Nanobody variants against protein Syd

The target is protein Syd from Alteromonadaceae.

Target sequence: MALTISNELTQLIGAFTSHHERSGSLLTIPYDSQWPSPCYLKQGDEGELVPWEPKRQSDSQQSALSFKNVEEALDIKLNADFCQFFTQFFSNNLPVAAEHGACELLQVWNEEDFERLQQNLIGHLLMKKRLKQAPTLFFALTDEDDFVLSVLNSTGEVVLEQVGRPPQKVISPSLPAFIATLRAE

Starting nanobody, numbered sequentially along the chain: QVQLQESGGGLVQAGGSLRLSCAASGTDLDYDNEGWYRQAPGKERELVAGIINMYVKIYADSVKGRFTISRDNAKNTVYLQMNSLKPEDTAVYYCAVGGPESAGLDDDYEYWGQGTQVTVSS

This is the structural model for those sequences.
């Protein structure tokens, strides 16, 4: 059975939710009425810690989000697994344990956050082009400054990347395979 | 439209510490790239540390492990914690901010502060 982003991310998010329920630790975030999200479980006063949970984007009545604006702006085709990774859920970033150490999977909180992610991806890809480096698509922060995890656009491999440098090493043959190895923290 | 105010510079002995602050004011303070640069007399301005694409902290090799960049979004302020200072860190330090297409390269940033002097005596 082939690994898919939808299946692996759903399993990871399910494990994430179950982990916090068993520990009695609620997922909370400061409420920001100017940065709305379907992830809030209740409204609060500004800055009040309120409960939240990841929500499927498909439960929204809005059109499906896509990276077409990035692809058109840069005349590039983005790796499909990467695009799927950011278009399944709205969520806060997900702290996870990987074989190499702790990392934090980026997610998008709302539609405006998805737009901001696209702008930052364009900036990153323009930097790679100026440096004559292969396009990479960042998706996670690591426990080391300067380093991110990215999808190498041409191969779909997950790579360790220092900002401004060519990718250093392959961490996983694909993004779904990488997600399958993660544990919720 | 955006004004940047650096503070926290001064004179310090080698091995000491300083914390620089860069407070942003004005309208539409929605910048995704922030940086600290420095310029010593007779030298070109160089990147010291940055926060790139809102998330990724970067550092010049010469300061890695000694300096830490951070941001307080509630105060629209970027900090540079400088530890284990050396005489070669002596320079005017500038903060800068720019939109998402800034690449952390010199001269990409839209707004720059006036600078604050850091002097490290031996």
């Amino acid at each position: 059975m082939a690994l898919t982003i939808s299946n692996e991310l759903t399993q990871l998010i399910g494990a994430f939710t179950s982990h916090h329920e068993r520990s009695g630790s609620l997922l909370t975030i400061p409420y920001d009425s100017q940065w709305p999200s379907p992830c809030y479980l209740k409204q609060g006063d500004e800055g009040e810690l309120v409960p939240w949970e990841p929500k499927r984007q498909s439960d929204s009545q809005q059109s499906a989000l896509s990276f077409k604006n990035v692809e058109e702006a840069l005349d590039i085709k983005l790796n499909a697994d990467f695009c799927q990774f950011f278009t399944q859920f709205f969520s806060n970033n997900l702290p996870v344990a990987a074989e190499h150490g702790a990392c934090e999977l980026l997610q998008v909180w709302n539609e405006e956050d998805f737009e901001r992610l696209q702008q930052n991806l364009i900036g990153h890809l323009l930097m790679k082009k100026r440096l004559k480096q292969a396009p990479t698509l960042f998706f996670a922060l690591t426990d080391e400054d300067d380093f991110v995890l990215s999808v190498l656009n041409s191969t779909g491999e997950v790579v360790l990347e220092q900002v401004g440098r060519p990718p250093q090493k392959v961490i996983s043959p694909s993004l779904p395979a990488f997600i399958a190895t993660l544990r919720a923290e | 439209q955006v004004q940047l105010q650096e503070s926290g510079g001064g004179l310090v002995q080698a091995g000491g510490s300083l914390r620089l602050s860069c407070a942003a004011s004005g309208t539409d303070l929605d910048y995704d790239n922030e940086g600290w640069y420095r310029q010593a007399p007779g030298k070109e301005r160089e990147l010291v540390a940055g926060i790139i694409n809102m998330y990724v902290k970067i550092y010049a090799d010469s300061v890695k492990g000694r300096f830490t960049i951070s941001r307080d979004n509630a105060k629209n302020t970027v900090y540079l914690q400088m530890n284990s200072l050396k005489p070669e860190d002596t320079a005017v330090y500038y903060c800068a901010v720019g939109g998402p297409e800034s690449a952390g390269l010199d001269d990409d940033y839209e707004y720059w502060g006036q600078g604050t002097q850091v002097t490290v005596s031996s």

All structures and outcomes described here come from computation, not measurement, and may not reflect real binding.

(1) I58L+E101Q is made on the starting nanobody, which is the first template, meaning the best design so far. Binder I58, in CDR2, packs against target V163, while E101 in CDR3 has no lasting contact. The variant is disfavored by the calculation. It has no reliable placement on the target, and the effects of reshaping one side chain and neutralizing the other cannot be separated.

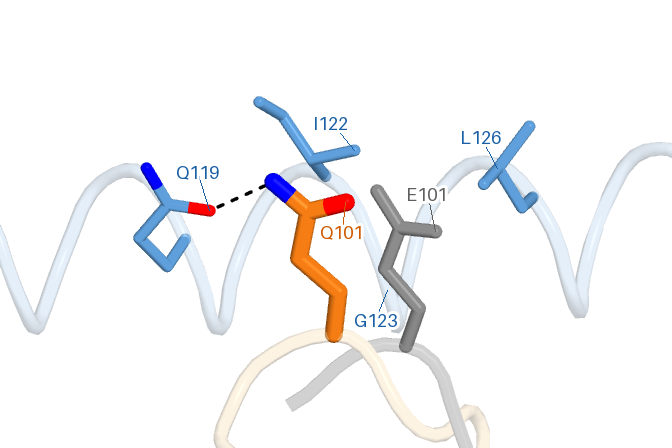
E101Q near target Q119, I122, G123 and L126, with the old side chain in gray, the new one in orange and the target's residues in blue. Throughout, dashed lines are the polar contacts of just the one model drawn; the text follows the consensus of the predictions, so the two can differ.

(2) Y55K replaces a CDR2 tyrosine that rests on target L106 and L141. The variant is predicted to bind far more weakly. No convincing complex forms, probably because a flexible, charged lysine is a poor substitute for a broad ring against these leucines.

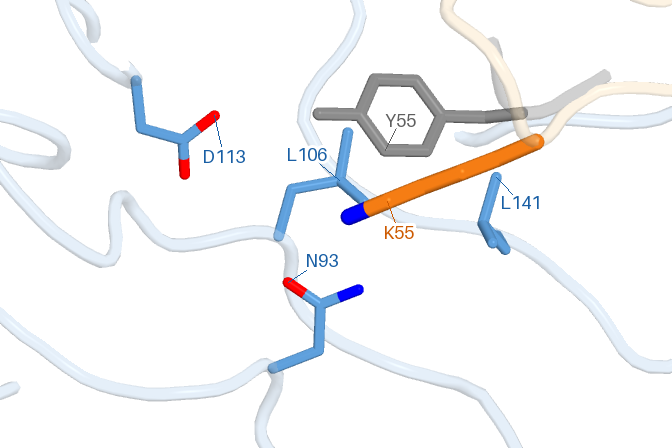
Y55K with target N93, L106, D113 and L141.

(3) N53T alters a CDR2 residue lying against N120 on a target helix and F138 on a strand. Predicted binding is reduced. The binder's position becomes uncertain; threonine branches close to the backbone and may lack the reach to meet both residues.

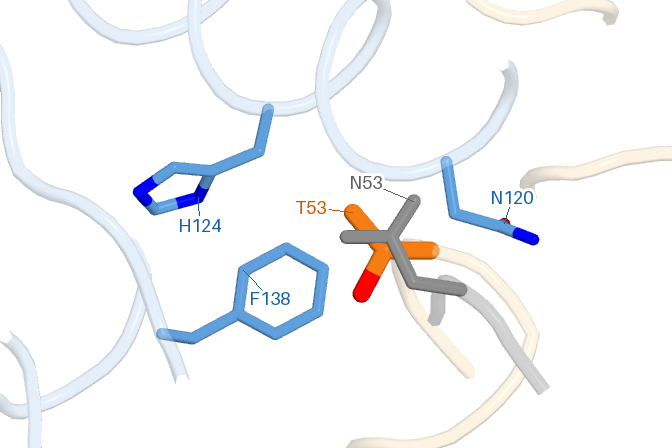
N53T with target N120, H124 and F138.

(4) N53P swaps the same asparagine, which touches target N120 and F138, for proline. This variant underperforms by a wide margin in silico. It does not settle on the target. Proline offers little reach, removes a backbone NH and restricts the backbone, so it may also distort CDR2.

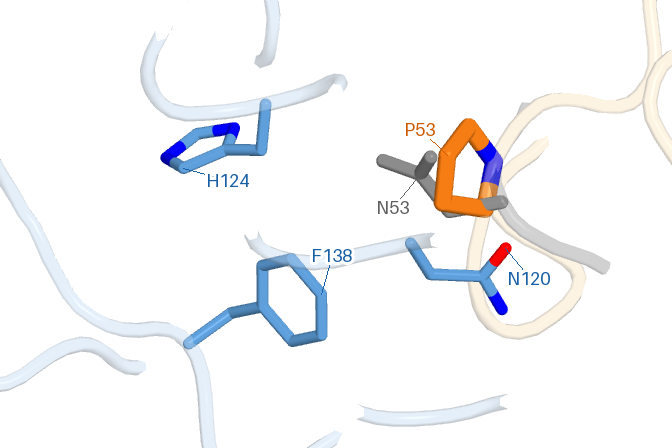
N53P with target N120, H124 and F138.

(5) N53Y puts an aromatic ring at this contact with target N120 and F138. The modelled interface improves, and the variant becomes the template. Y53 keeps both partners and adds packing and a hydrogen bond with target H124. Nearby, binder K57 gains contact with target D145, while binder V56 leaves target D146 and V163. A long side chain with a polar tip appears to fill space between helix and strand that the smaller residues leave open.

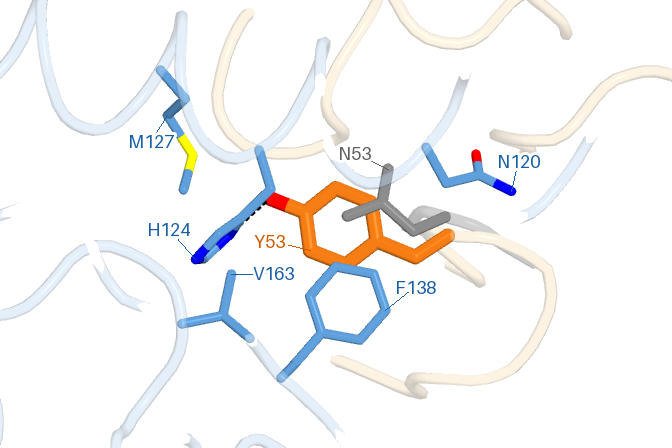
N53Y with target N120, H124, M127, F138 and V163.

(6) D30S removes a CDR1 charge that forms a salt bridge with target R116 in the starting design but only grazes it in the template. Predicted binding is essentially unchanged, and the swap is not kept. S30 has no persistent partner. Binder Y31 now packs on target W35 and R116, while binder D32 loses its salt bridge to R116 and its contact with target N120. These changes may roughly cancel.

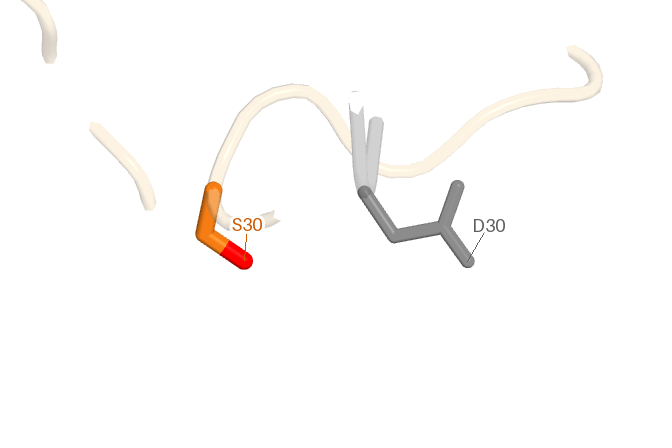
D30S, with the old binder laid onto the new pose and no target residue close enough to draw.

(7) I52N+P100L changes a CDR2 isoleucine touching target V163 and a CDR3 proline touching target Q119 and N120. The modelled interface deteriorates. The binder shifts, leaving N52 with little hold on V163 and L100 against target G123. Binder M54 moves from target R116 to F138 and V148, and binder V56 and K57 lose target V148 and D145, respectively. Framework D72 also comes near the target's D32, a like charge. Either swap could drive this rearrangement.

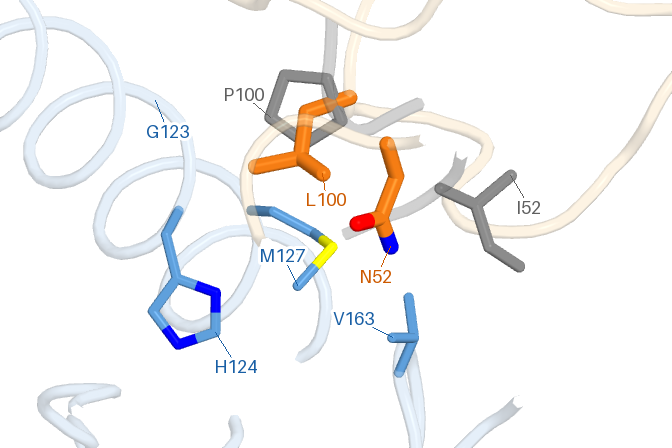
I52N+P100L with target G123, H124, M127 and V163, the old binder laid onto the new pose.

(8) K57R changes a CDR2 lysine that packs on target D145 and shares a backbone-to-backbone hydrogen bond with D146. The calculation shows no clear preference, so the template stays. Arginine reproduces both interactions, as might be expected of another long, positive side chain beside an acidic loop.

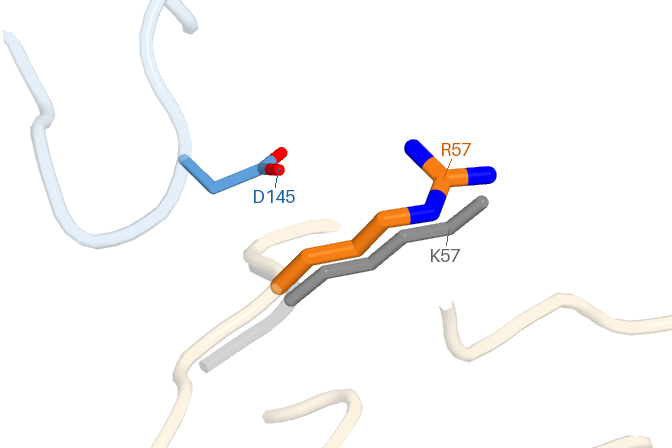
K57R with target D145.

(9) K57H places a shorter, mostly neutral side chain at the same contact with target D145 and D146. The variant performs about as well as the template in silico and is not adopted. H57 loses the D145 packing but retains the backbone bond, suggesting that the side chain contributes little in this template.

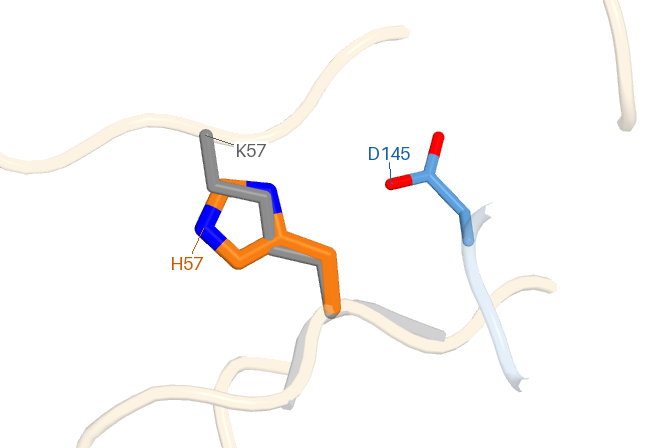
K57H with target D145.

(10) V56Y enlarges a CDR2 valine that sits on V148 in a target strand. The calculation strongly disfavors it. No dependable binding geometry emerges, and the likely reason is that a rigid tyrosine ring is too bulky for the space around V148.

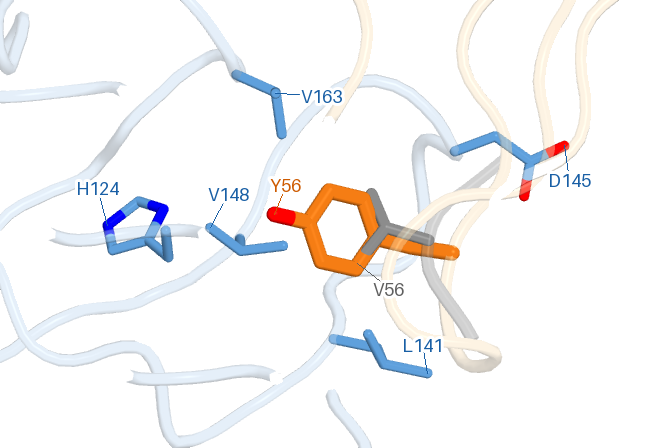
V56Y with target H124, L141, D145, V148 and V163.

(11) D30S+A103V combines the earlier CDR1 swap with one in CDR3. In the template, binder D30 skims target R116 and A103 has no consistent contact. The pair outperforms the template in silico and replaces it. V103 packs on target G123, while S30 stays free. As in variant 6, binder Y31 gains target W35 and R116, here with a backbone hydrogen bond to R116, and binder D32 loses R116 and N120. Binder M54 also leaves R116. Because D30S alone is neutral, A103V is the likelier source of the gain, perhaps by covering helix surface that glycine leaves exposed.

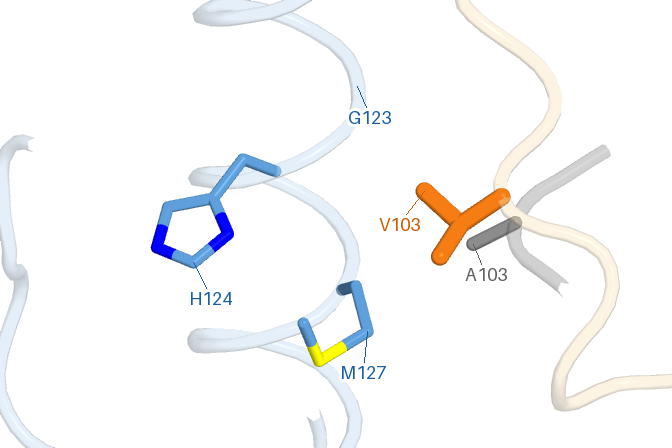
A103V with target G123, H124 and M127.

(12) V56I+E101Y changes the binder valine on target V148 and the CDR3 glutamate, which now lies against target Q119 and I122. The variant is predicted to bind more tightly and becomes the template. I56 reaches target F138 and V163 as well as V148, and Y101 lies on target I122 and G123. Binder Y53 adds target G123, and its hydrogen bond with H124 moves to that residue's backbone. Binder K57 trades its backbone bond with target D146 for a salt bridge with D145, and binder Y31 loses its backbone bond to R116. Both swaps plausibly improve nonpolar packing, but neither is tested alone.

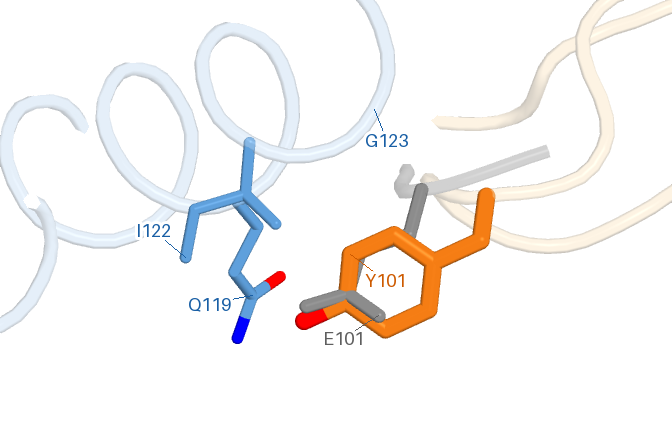
E101Y with target Q119, I122 and G123.

(13) Y53F+I58A trims two CDR2 residues. Y53 touches target N120, G123, H124 and F138 and hydrogen-bonds to the H124 backbone, while I58 packs on target V163. Predicted binding is greatly reduced. Without the hydroxyl, F53 loses the hydrogen bond and G123, though it keeps the other partners. A58 only brushes target D146 and V163. Binder Y31 regains its backbone bond to target R116, evidently without compensating. The missing hydroxyl, the lost aliphatic bulk or both may be responsible.

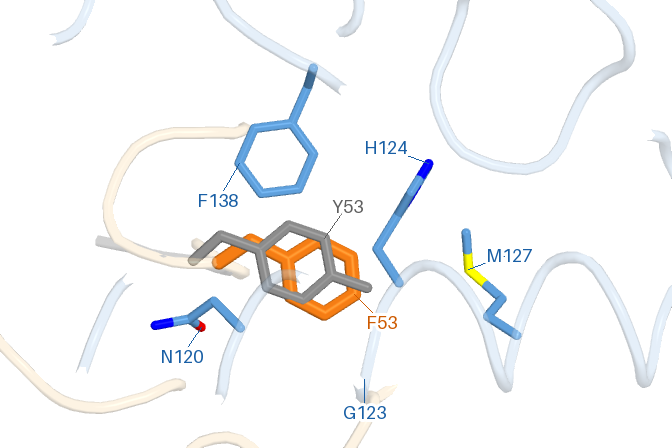
Y53F with target N120, G123, H124, M127 and F138.

(14) I52N+Y101D replaces binder I52, now in marginal contact with target V163, and Y101, which covers target I122 and G123. The variant falls far below the template in silico. Its placement is unreliable. A short, charged aspartate probably suits this nonpolar stretch of helix poorly, although I52N, also present in the disfavored variant 7, may contribute.

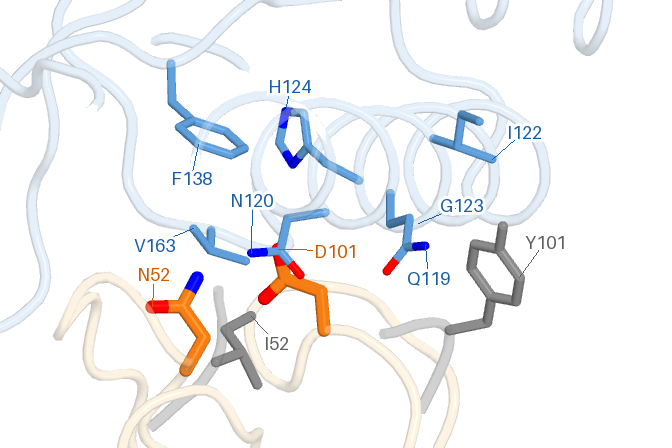
I52N+Y101D laid onto the template's pose, with target Q119, N120, I122, G123, H124, F138 and V163.

(15) P100L+Y101D changes adjacent CDR3 residues, the proline on target Q119 and the tyrosine on target I122 and G123. The modelled interface deteriorates sharply. L100 scarcely reaches Q119, and D101 finds no stable partner. In CDR2, Y55 loses a hydrogen bond to target N93, K57 its salt bridge with target D145, and Y59 its packing on target D146. Binder M54 regains target R116, and K57 its backbone bond with D146. Loosening CDR3 from the helix seems to unsettle CDR2 as well.

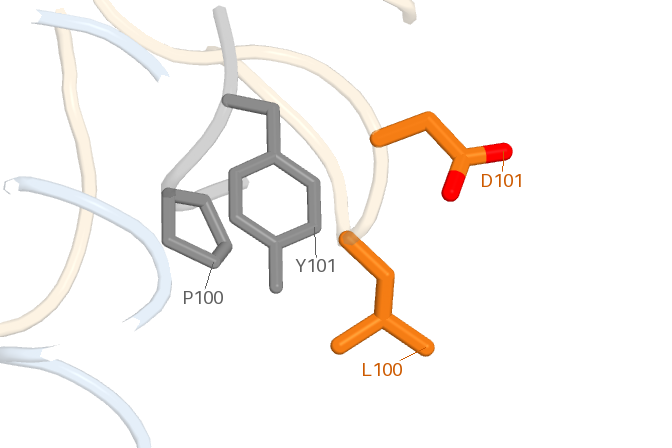
P100L+Y101D, with the old binder laid onto the new pose and no target residue close enough to draw.

(16) Y53A+Y101D removes the binder ring on target N120, G123, H124 and F138 together with the one on target I122 and G123. Much weaker binding is predicted. The binder has no well-defined position, consistent with the loss of much of its packing on the helix, though the cost of each swap is unknown.

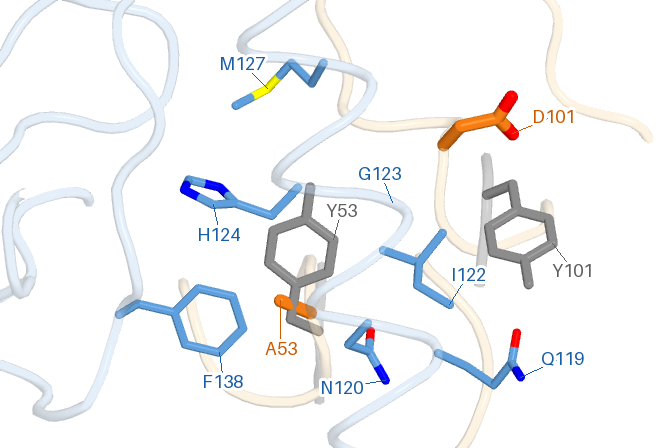
Y53A+Y101D with target Q119, N120, I122, G123, H124, M127 and F138.

(17) Y31D+Y101D replaces the CDR1 tyrosine on target W35 and R116 and the CDR3 tyrosine on target I122 and G123. The variant is heavily disfavored by the calculation. D31 forms a salt bridge with R116, D101 makes a backbone hydrogen bond with target R130, and binder M54 returns to R116. However, binder Y53 loses target G123, and binder I56 loses target F138 and V163. The new polar contacts apparently cannot replace the lost packing.

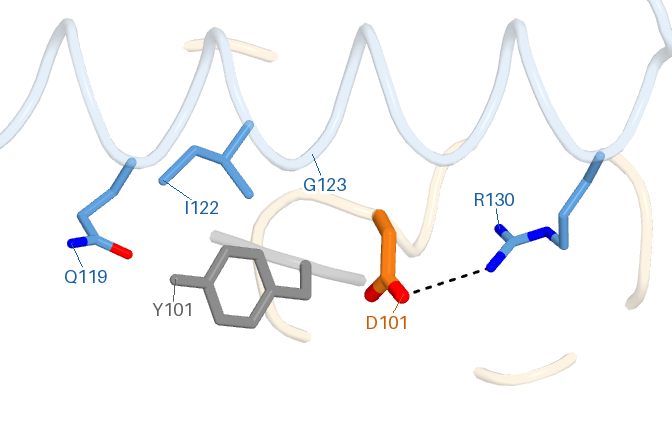
Y101D with target Q119, I122, G123 and R130.

The best design overall is variant 12, which carries D30S+N53Y+V56I+E101Y+A103V. It has a confidently modelled interface and is predicted to bind far more tightly than the starting nanobody.

Final sequence: QVQLQESGGGLVQAGGSLRLSCAASGTDLSYDNEGWYRQAPGKERELVAGIIYMYIKIYADSVKGRFTISRDNAKNTVYLQMNSLKPEDTAVYYCAVGGPYSVGLDDDYEYWGQGTQVTVSS

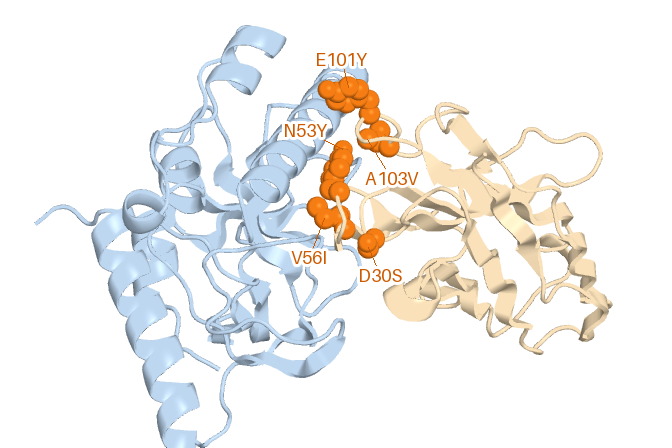
The final complex, with the target in pale blue, the binder in pale orange and the side chains that differ from the start as orange spheres.

Against Syd, the predictions favor a binder that covers the helix from R116 to M127 and the neighboring hydrophobic surface. The clearest preference is for tyrosine at binder position 53, spanning target N120, G123, H124 and F138 and hydrogen-bonding to H124. In CDR2 they also favor Y55 on target L106 and L141, with a hydrogen bond to N93, and a medium aliphatic residue at 56, on target F138, V148 and V163. Binder I58 adds packing on V163. Along the helix, the favored design places P100 on target Q119, Y101 on I122 and G123, and V103 and L105 on M127, while binder Y31 covers target W35 and R116. Support for these positions comes mostly from paired swaps or contacts alone.

Polar contacts complete the modelled interface, with binder K57 and Y59 at target D145, framework K64 at target D146 and framework D61 at target R165. Binder position 57 tolerates arginine or histidine where tested, and the charge at 30 appears dispensable.

The predictions argue against threonine or proline at binder position 53, lysine at 55 and tyrosine at 56. They also disfavor every variant containing I52N, P100L or Y101D, and the combined trimming of Y53 and I58, although none of these swaps is isolated. Overall, they favor well-fitted aromatic and aliphatic packing over exchanging those side chains for charged ones.